# Substitutions in a minibinder against the ribonuclease P protein component

The surface covered by the binder on the ribonuclease P protein component comprised a helix, the adjoining face of a β-sheet and a basic loop, with part of another helix at its edge.

Target sequence: MKFTFGKKDKLKSQKLIERLFLEGKSVSAYPLRLVYLQTNFDDGSTLKTGVSVSKRNFKSAVHRNRIKRLLRESYRLNKRLYFNNITTSYALMILYIGKDKPDYDTVNTKMKTVLSSFLEKISRD

Starting binder sequence: DLEEAKRRYTEIASEVSKSKSKKEAISILDKGIDEFERRGVNEETARLKYGLEPVHDRLEEELNQ

Backbone model:
Amino acid sequence: MKFTFGKKDKLKSQKLIERLFLEGKSVSAYPLRLVYLQTNFDDGSTLKTGVSVSKRNFKSAVHRNRIKRLLRESYRLNKRLYFNNITTSYALMILYIGKDKPDYDTVNTKMKTVLSSFLEKISRD
Amino acid sequence: DLEEAKRRYTEIASEVSKSKSKKEAISILDKGIDEFERRGVNEETARLKYGLEPVHDRLEEELNQ
């Protein structure tokens, strides 16, 4: 099983990020929040995902970068297991909204929870 | 007011798109994030504040490359 999270998998378009937050929906598993919007991508991707950490909660760039690395690594290792059967395309943003520095185990546990919640939400739609 | 918050979000995003440097864009986003922090947030408007932070994070990463 490939655990990739490369350039094509990353959400970078400012216009699409704007639409995501204006029009999207969210699920939460504190300290994570996942915002999602169904959309198509010109390059044929099924998913494009970004991560973010609040500068207001963590003023140190070193701390923010560490948390972003934890989010990306956990997402990379889990996405194939959770998104194996997804049939529609989504823009995703995974936010760390906690105020305390997490460890990987906490991030990974809540990543699994928030991805499961997302799948449950979109299956009802 | 959600509609005013959406209008402000869109205006800030437009200013970022028109900016002439990554440093200018980051400054606009800093001010926008401060604005949403001051106005307080509920479930709907918190989402808009969080929408400015990913763009800010991306631009900071690009400046450090």

The 65-residue binder laid its third helix across this surface, near target F21, M93 and L95. Its first helix met target E18 and L22, and its second reached target R56 in the loop. All structures and binding effects here are a prediction model's presumably reasonable estimates, not measurements. Each design was made from the best so far, the current lead, and compared with it.

## 1. D34K

Binder D34, in helix 2, formed a salt bridge with target R56. Reversing its charge left predicted binding about the same, and the starting design remained the current lead. K34 found no stable partner, and binder D30 and I33 also lost R56. A new salt bridge between binder D57 and target R64 may have compensated.

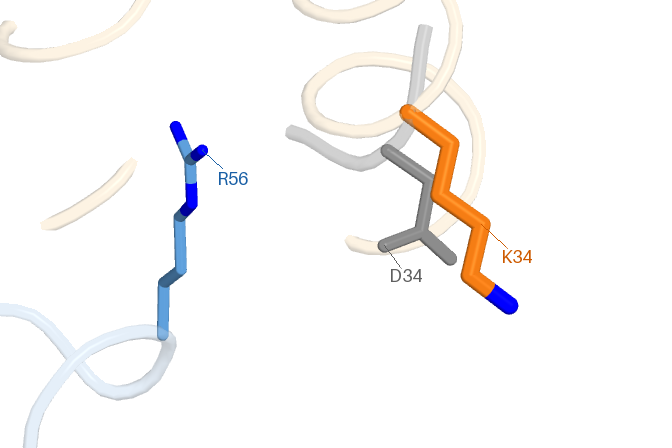
D34K beside target R56, with the old side chain in gray, the new in orange and the target in blue. Each close-up shows one of several predicted models, with close polar atoms joined by dashes; a bond that most other predictions lack is treated as absent in the text.

## 2. R47Q

In helix 3, binder R47 rested against target F21 and hydrogen-bonded to the backbone of F21 and L22. Glutamine produced a large predicted gain and was carried forward. Q47 still lay against F21 but bonded to the target backbone at F21 and G24. A shorter, neutral donor may suit this site on a basic protein better than arginine.

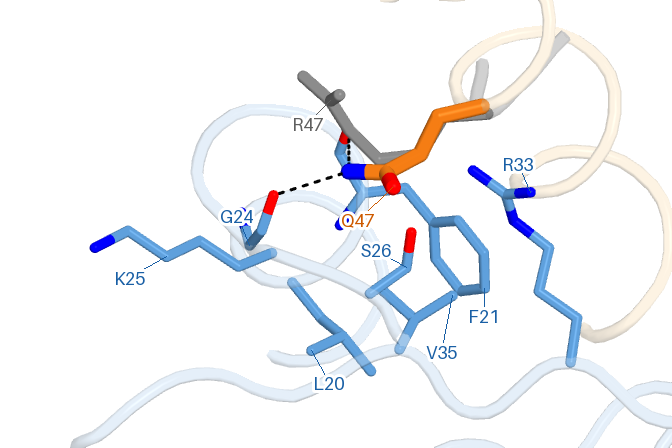
R47Q with target F21, G24, R33 and their neighbors.

## 3. H56Q

Glutamine replaced binder H56, which leaned on target K55 from helix 3. Predicted affinity hardly moved, and histidine was retained. Q56 only grazed K55, suggesting that this packing contributed little.

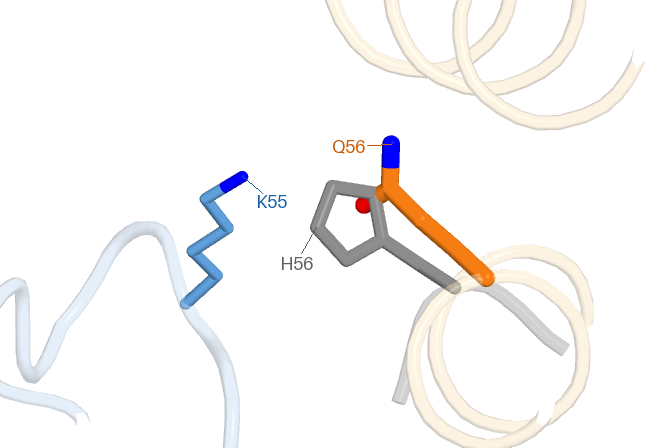
H56Q beside target K55.

## 4. Y50Q

Binder Y50, in helix 3, covered target F21, R33, L95 and I97. With glutamine there, the design was predicted to bind more tightly and became the current lead. Q50 kept the F21 and L95 contacts and hydrogen-bonded to target R33, as did binder Q47, while binder Y9 gained a bond to the backbone of target E18. These polar contacts plausibly outweighed the lost packing on I97.

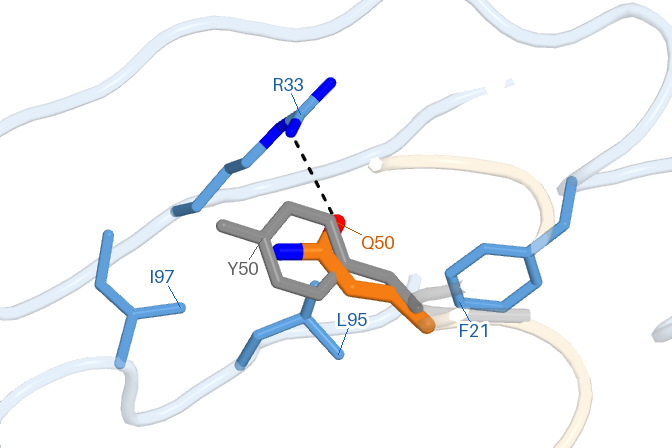
Y50Q among target F21, R33, L95 and I97.

## 5. D57Q

This substitution neutralized binder D57, a helix 3 residue paired with target R64 and K68. The design was level by the score and was not kept. Q57 hydrogen-bonded to K68 and lay against it, perhaps offsetting the lost salt bridges.

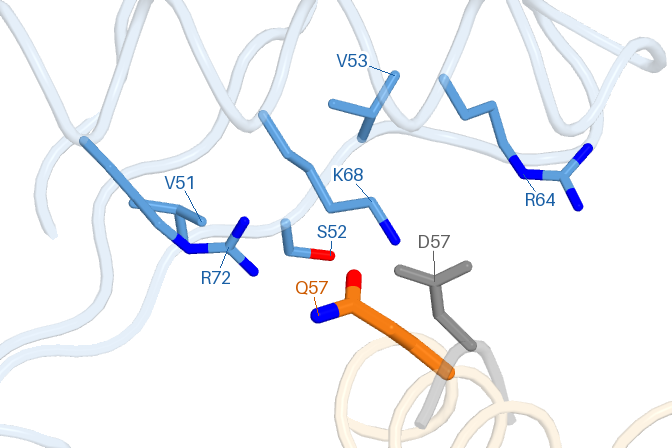
D57Q near target R64 and K68.

## 6. Q50F

Phenylalanine replaced binder Q50, which touched target F21 and L95 and bonded to R33. Predicted binding was reduced, so glutamine stayed. The ring contacted all of these and target I97, but neither it nor binder Q47 hydrogen-bonded to R33. Together with the tyrosine result, this suggested that bonding to R33 mattered more than aromatic coverage.

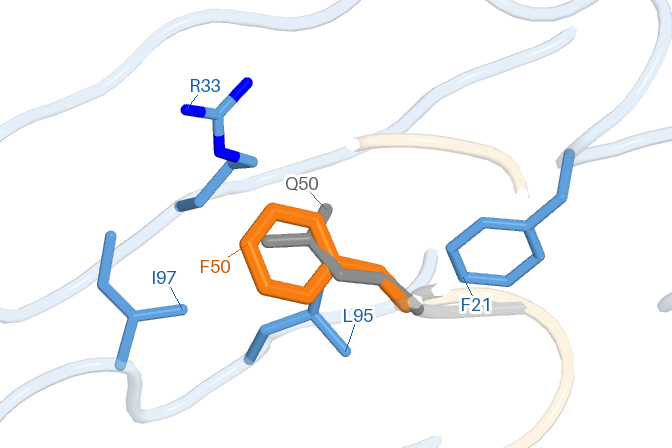
Q50F among target F21, R33, L95 and I97.

## 7. L59Y

Binder L59, in helix 3, had no persistent contact with the target. Tyrosine brought no clear predicted gain or loss and was not adopted. Both Y59 and binder S17 formed hydrogen bonds to target Q14, which may have been worth little more than the bonds to water they would replace.

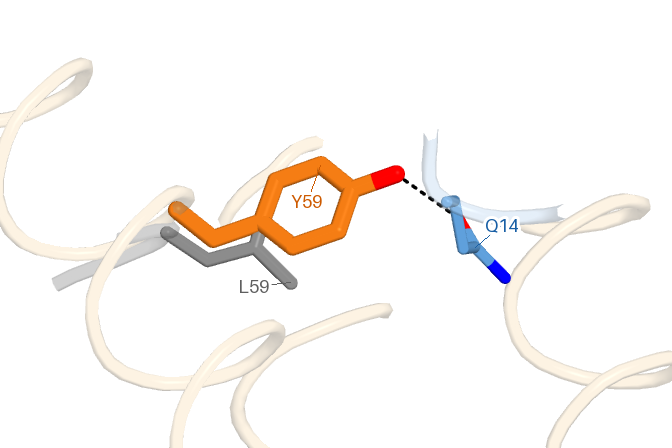
L59Y beside target Q14.

## 8. D57N

Asparagine preserved the size of binder D57 while removing the charge that paired with target R64 and K68. Predicted binding was essentially unchanged, and the current lead stood. N57 bonded to target S52 and the V53 backbone and touched K68. As with glutamine, neutral contacts apparently could stand in for ionic ones.

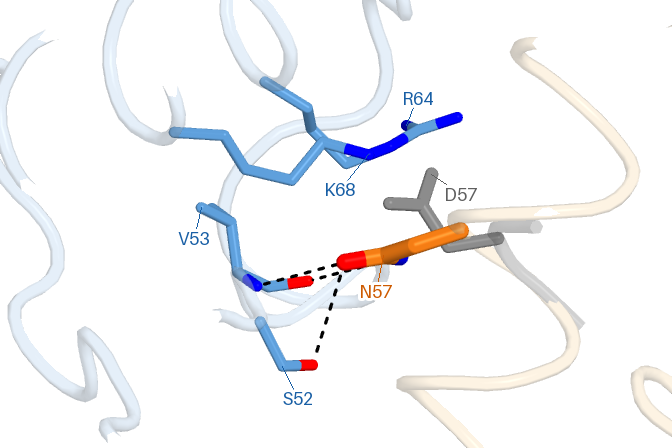
D57N with target S52, V53, R64 and K68.

## 9. Y9H

From helix 1, binder Y9 lay across target E18 and L22 and hydrogen-bonded to the E18 backbone. Histidine caused a large predicted loss and was discarded. H9 retained only the L22 contact, probably because its smaller ring could not span the same distance.

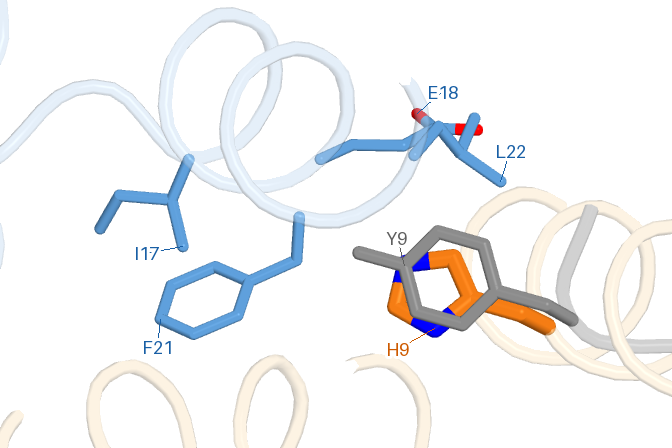
Y9H facing target I17, E18, F21 and L22.

## 10. Y9E

Glutamate took the place of binder Y9 against target E18 and L22. Predicted affinity decreased sharply, and tyrosine was kept. The modelled pose was too uncertain to assign contacts to E9, so loss of ring packing and repulsion from E18 remained only possible explanations.

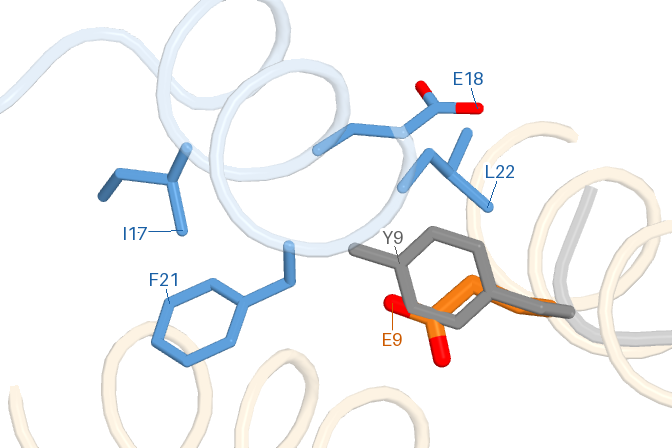
Y9E with target I17, E18, F21 and L22.

## 11. H56Y

Binder H56, resting on target K55, was enlarged to tyrosine. The design was predicted to bind about as tightly as the current lead and was set aside. Y56 still touched K55, whose salt bridge passed from binder E60 to D30. Neither replacement suggested much sensitivity at this position.

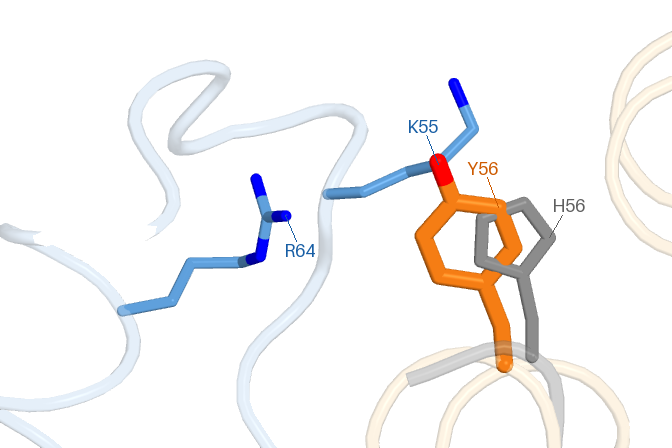
H56Y near target K55 and R64.

## 12. D34S

In the current lead, binder D34 no longer held a stable target contact. Serine left predicted affinity much as it was and was not retained. S34 also lacked a partner, and new packing elsewhere, including binder V55 against target I17, brought no evident benefit.

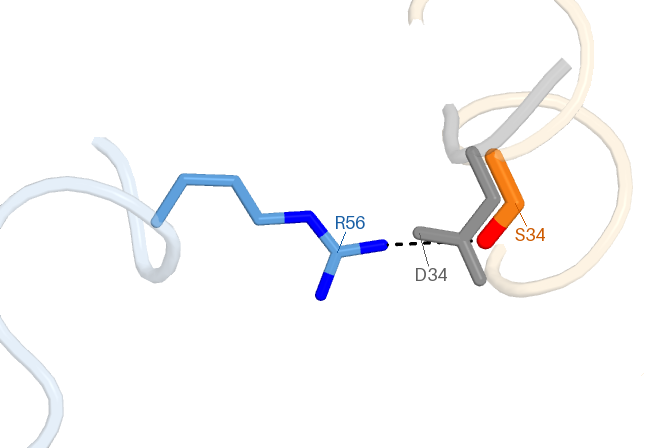
D34S with target R56.

## 13. E53Q

Binder E53, in helix 3, touched and hydrogen-bonded to target S54. Its amide counterpart was comparable by the score, so glutamate remained. Q53 shifted to target K55 and bonded to its backbone, while binder D57 and E60 lost salt bridges and D30 gained one. The loop seemed to accept several arrangements about equally.

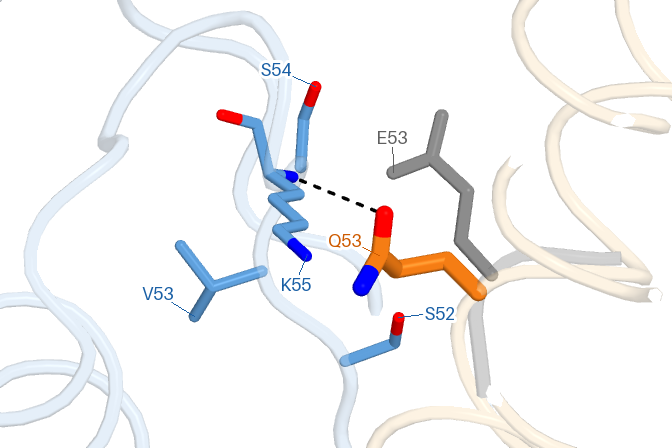
E53Q alongside target S52, V53, S54 and K55.

## 14. D34E

Glutamate lengthened the unpaired binder D34 without altering its charge. No appreciable change in predicted binding followed, and the current lead was kept. The added reach secured no lasting contact, consistent with the tolerance of lysine and serine here.

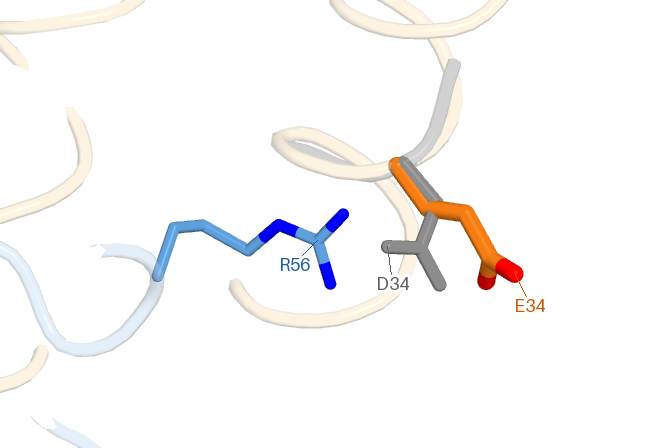
D34E with target R56.

## 15. Y9R

Arginine replaced binder Y9, removing the ring that covered target E18 and L22. The design was far inferior by the score and was dropped. R9 merely brushed E18, so an opposite charge apparently could not replace the packing and backbone bond of tyrosine.

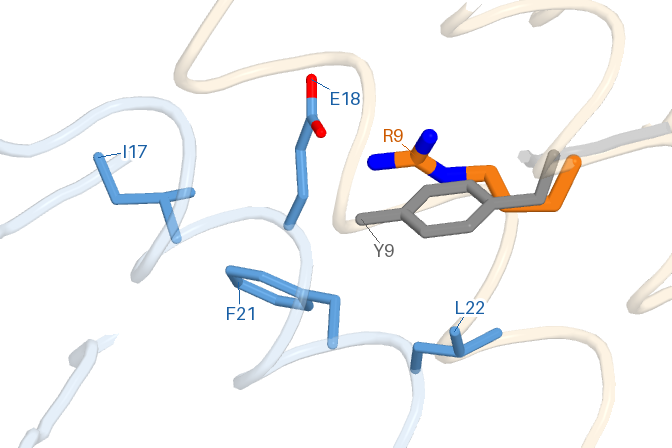
Y9R facing target I17, E18, F21 and L22.

## 16. Y9K

Binder Y9, with the same contacts to target E18 and L22, was changed to lysine. This design was predicted to bind far more weakly and was not kept. No reliable placement emerged for K9. Across the replacements, the likeliest common cause was loss of a rigid ring bearing a well-placed hydroxyl.

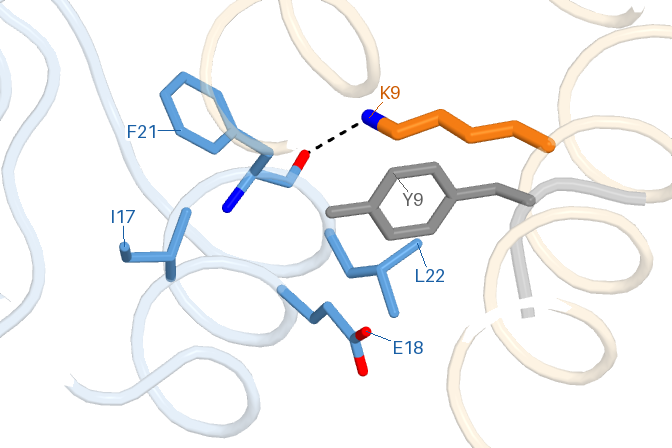
Y9K with target I17, E18, F21 and L22.

## 17. Q50P

Proline was substituted for binder Q50, which contacted target F21, L95 and R33. Predicted binding was greatly reduced, and glutamine again stayed. P50 scarcely reached F21 and L95, and the bonds from binder positions 47 and 50 to R33 disappeared. Proline, which lacks a backbone amide hydrogen, may also have disturbed helix 3.

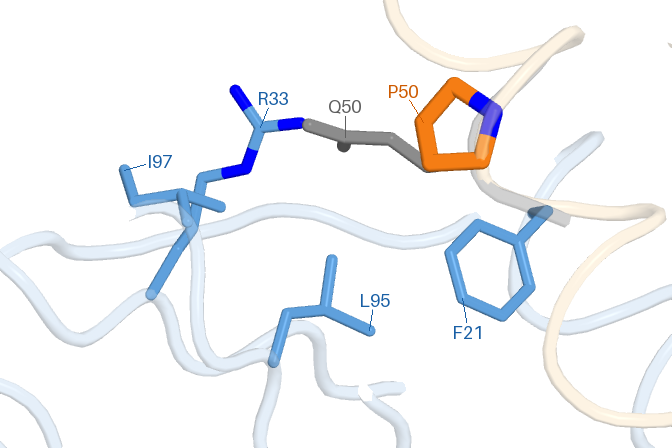
Q50P among target F21, R33, L95 and I97.

## 18. P54V

Binder P54 sat within helix 3 against target F21, S52 and M93. With valine, predicted affinity increased greatly, and the substitution was kept. V54 itself touched only F21, but binder D57 bonded to the target K55 backbone, and binder R58 bonded to the target L11 backbone and lay against I17. Some packing elsewhere was lost, so the contacts alone did not explain the size of the gain. Removing proline may have let the helix seat more favorably.

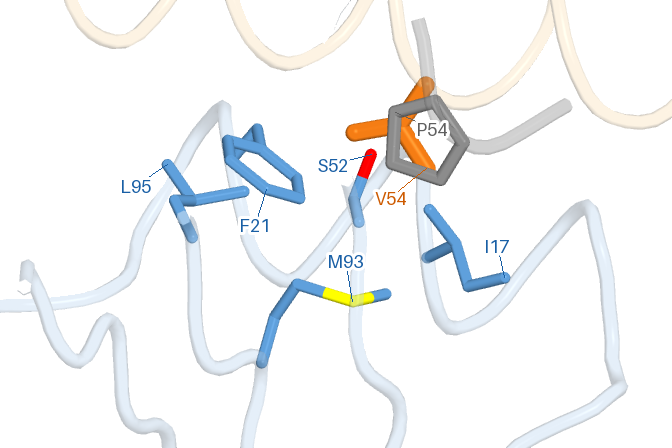
P54V among target I17, F21, S52, M93 and L95.

## The resulting interface

The best design was R47Q/Y50Q/P54V, far superior to the start by the score and with a confidently predicted interface.

Final binder sequence: DLEEAKRRYTEIASEVSKSKSKKEAISILDKGIDEFERRGVNEETAQLKQGLEVVHDRLEEELNQ

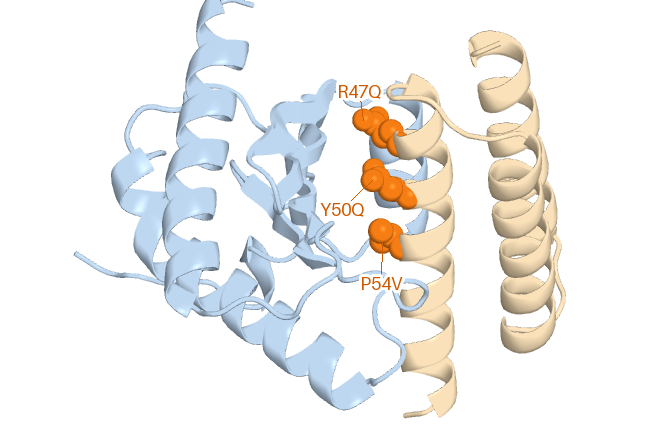
The final complex, with the target in pale blue, the binder in pale orange and the R47Q/Y50Q/P54V side chains as orange spheres.

The predictions favored an interface centered on target F21, L22 and R33. At binder position 9 they favored tyrosine, which combined packing on target E18 and L22 with a backbone hydrogen bond. At binder positions 47 and 50 they favored glutamines, which lay against F21 while bonding to R33, and at position 54 the compact, nonpolar valine over proline.

Binder positions 34, 53, 56, 57 and 59 tolerated the substitutions tried, and no salt bridge tested appeared essential, although acidic binder residues faced target K55, R56 and K68 in the final model. The choices to avoid, by these predictions, were histidine or a charged residue at binder position 9, arginine at 47, an aromatic ring at 50, and proline at either 50 or 54.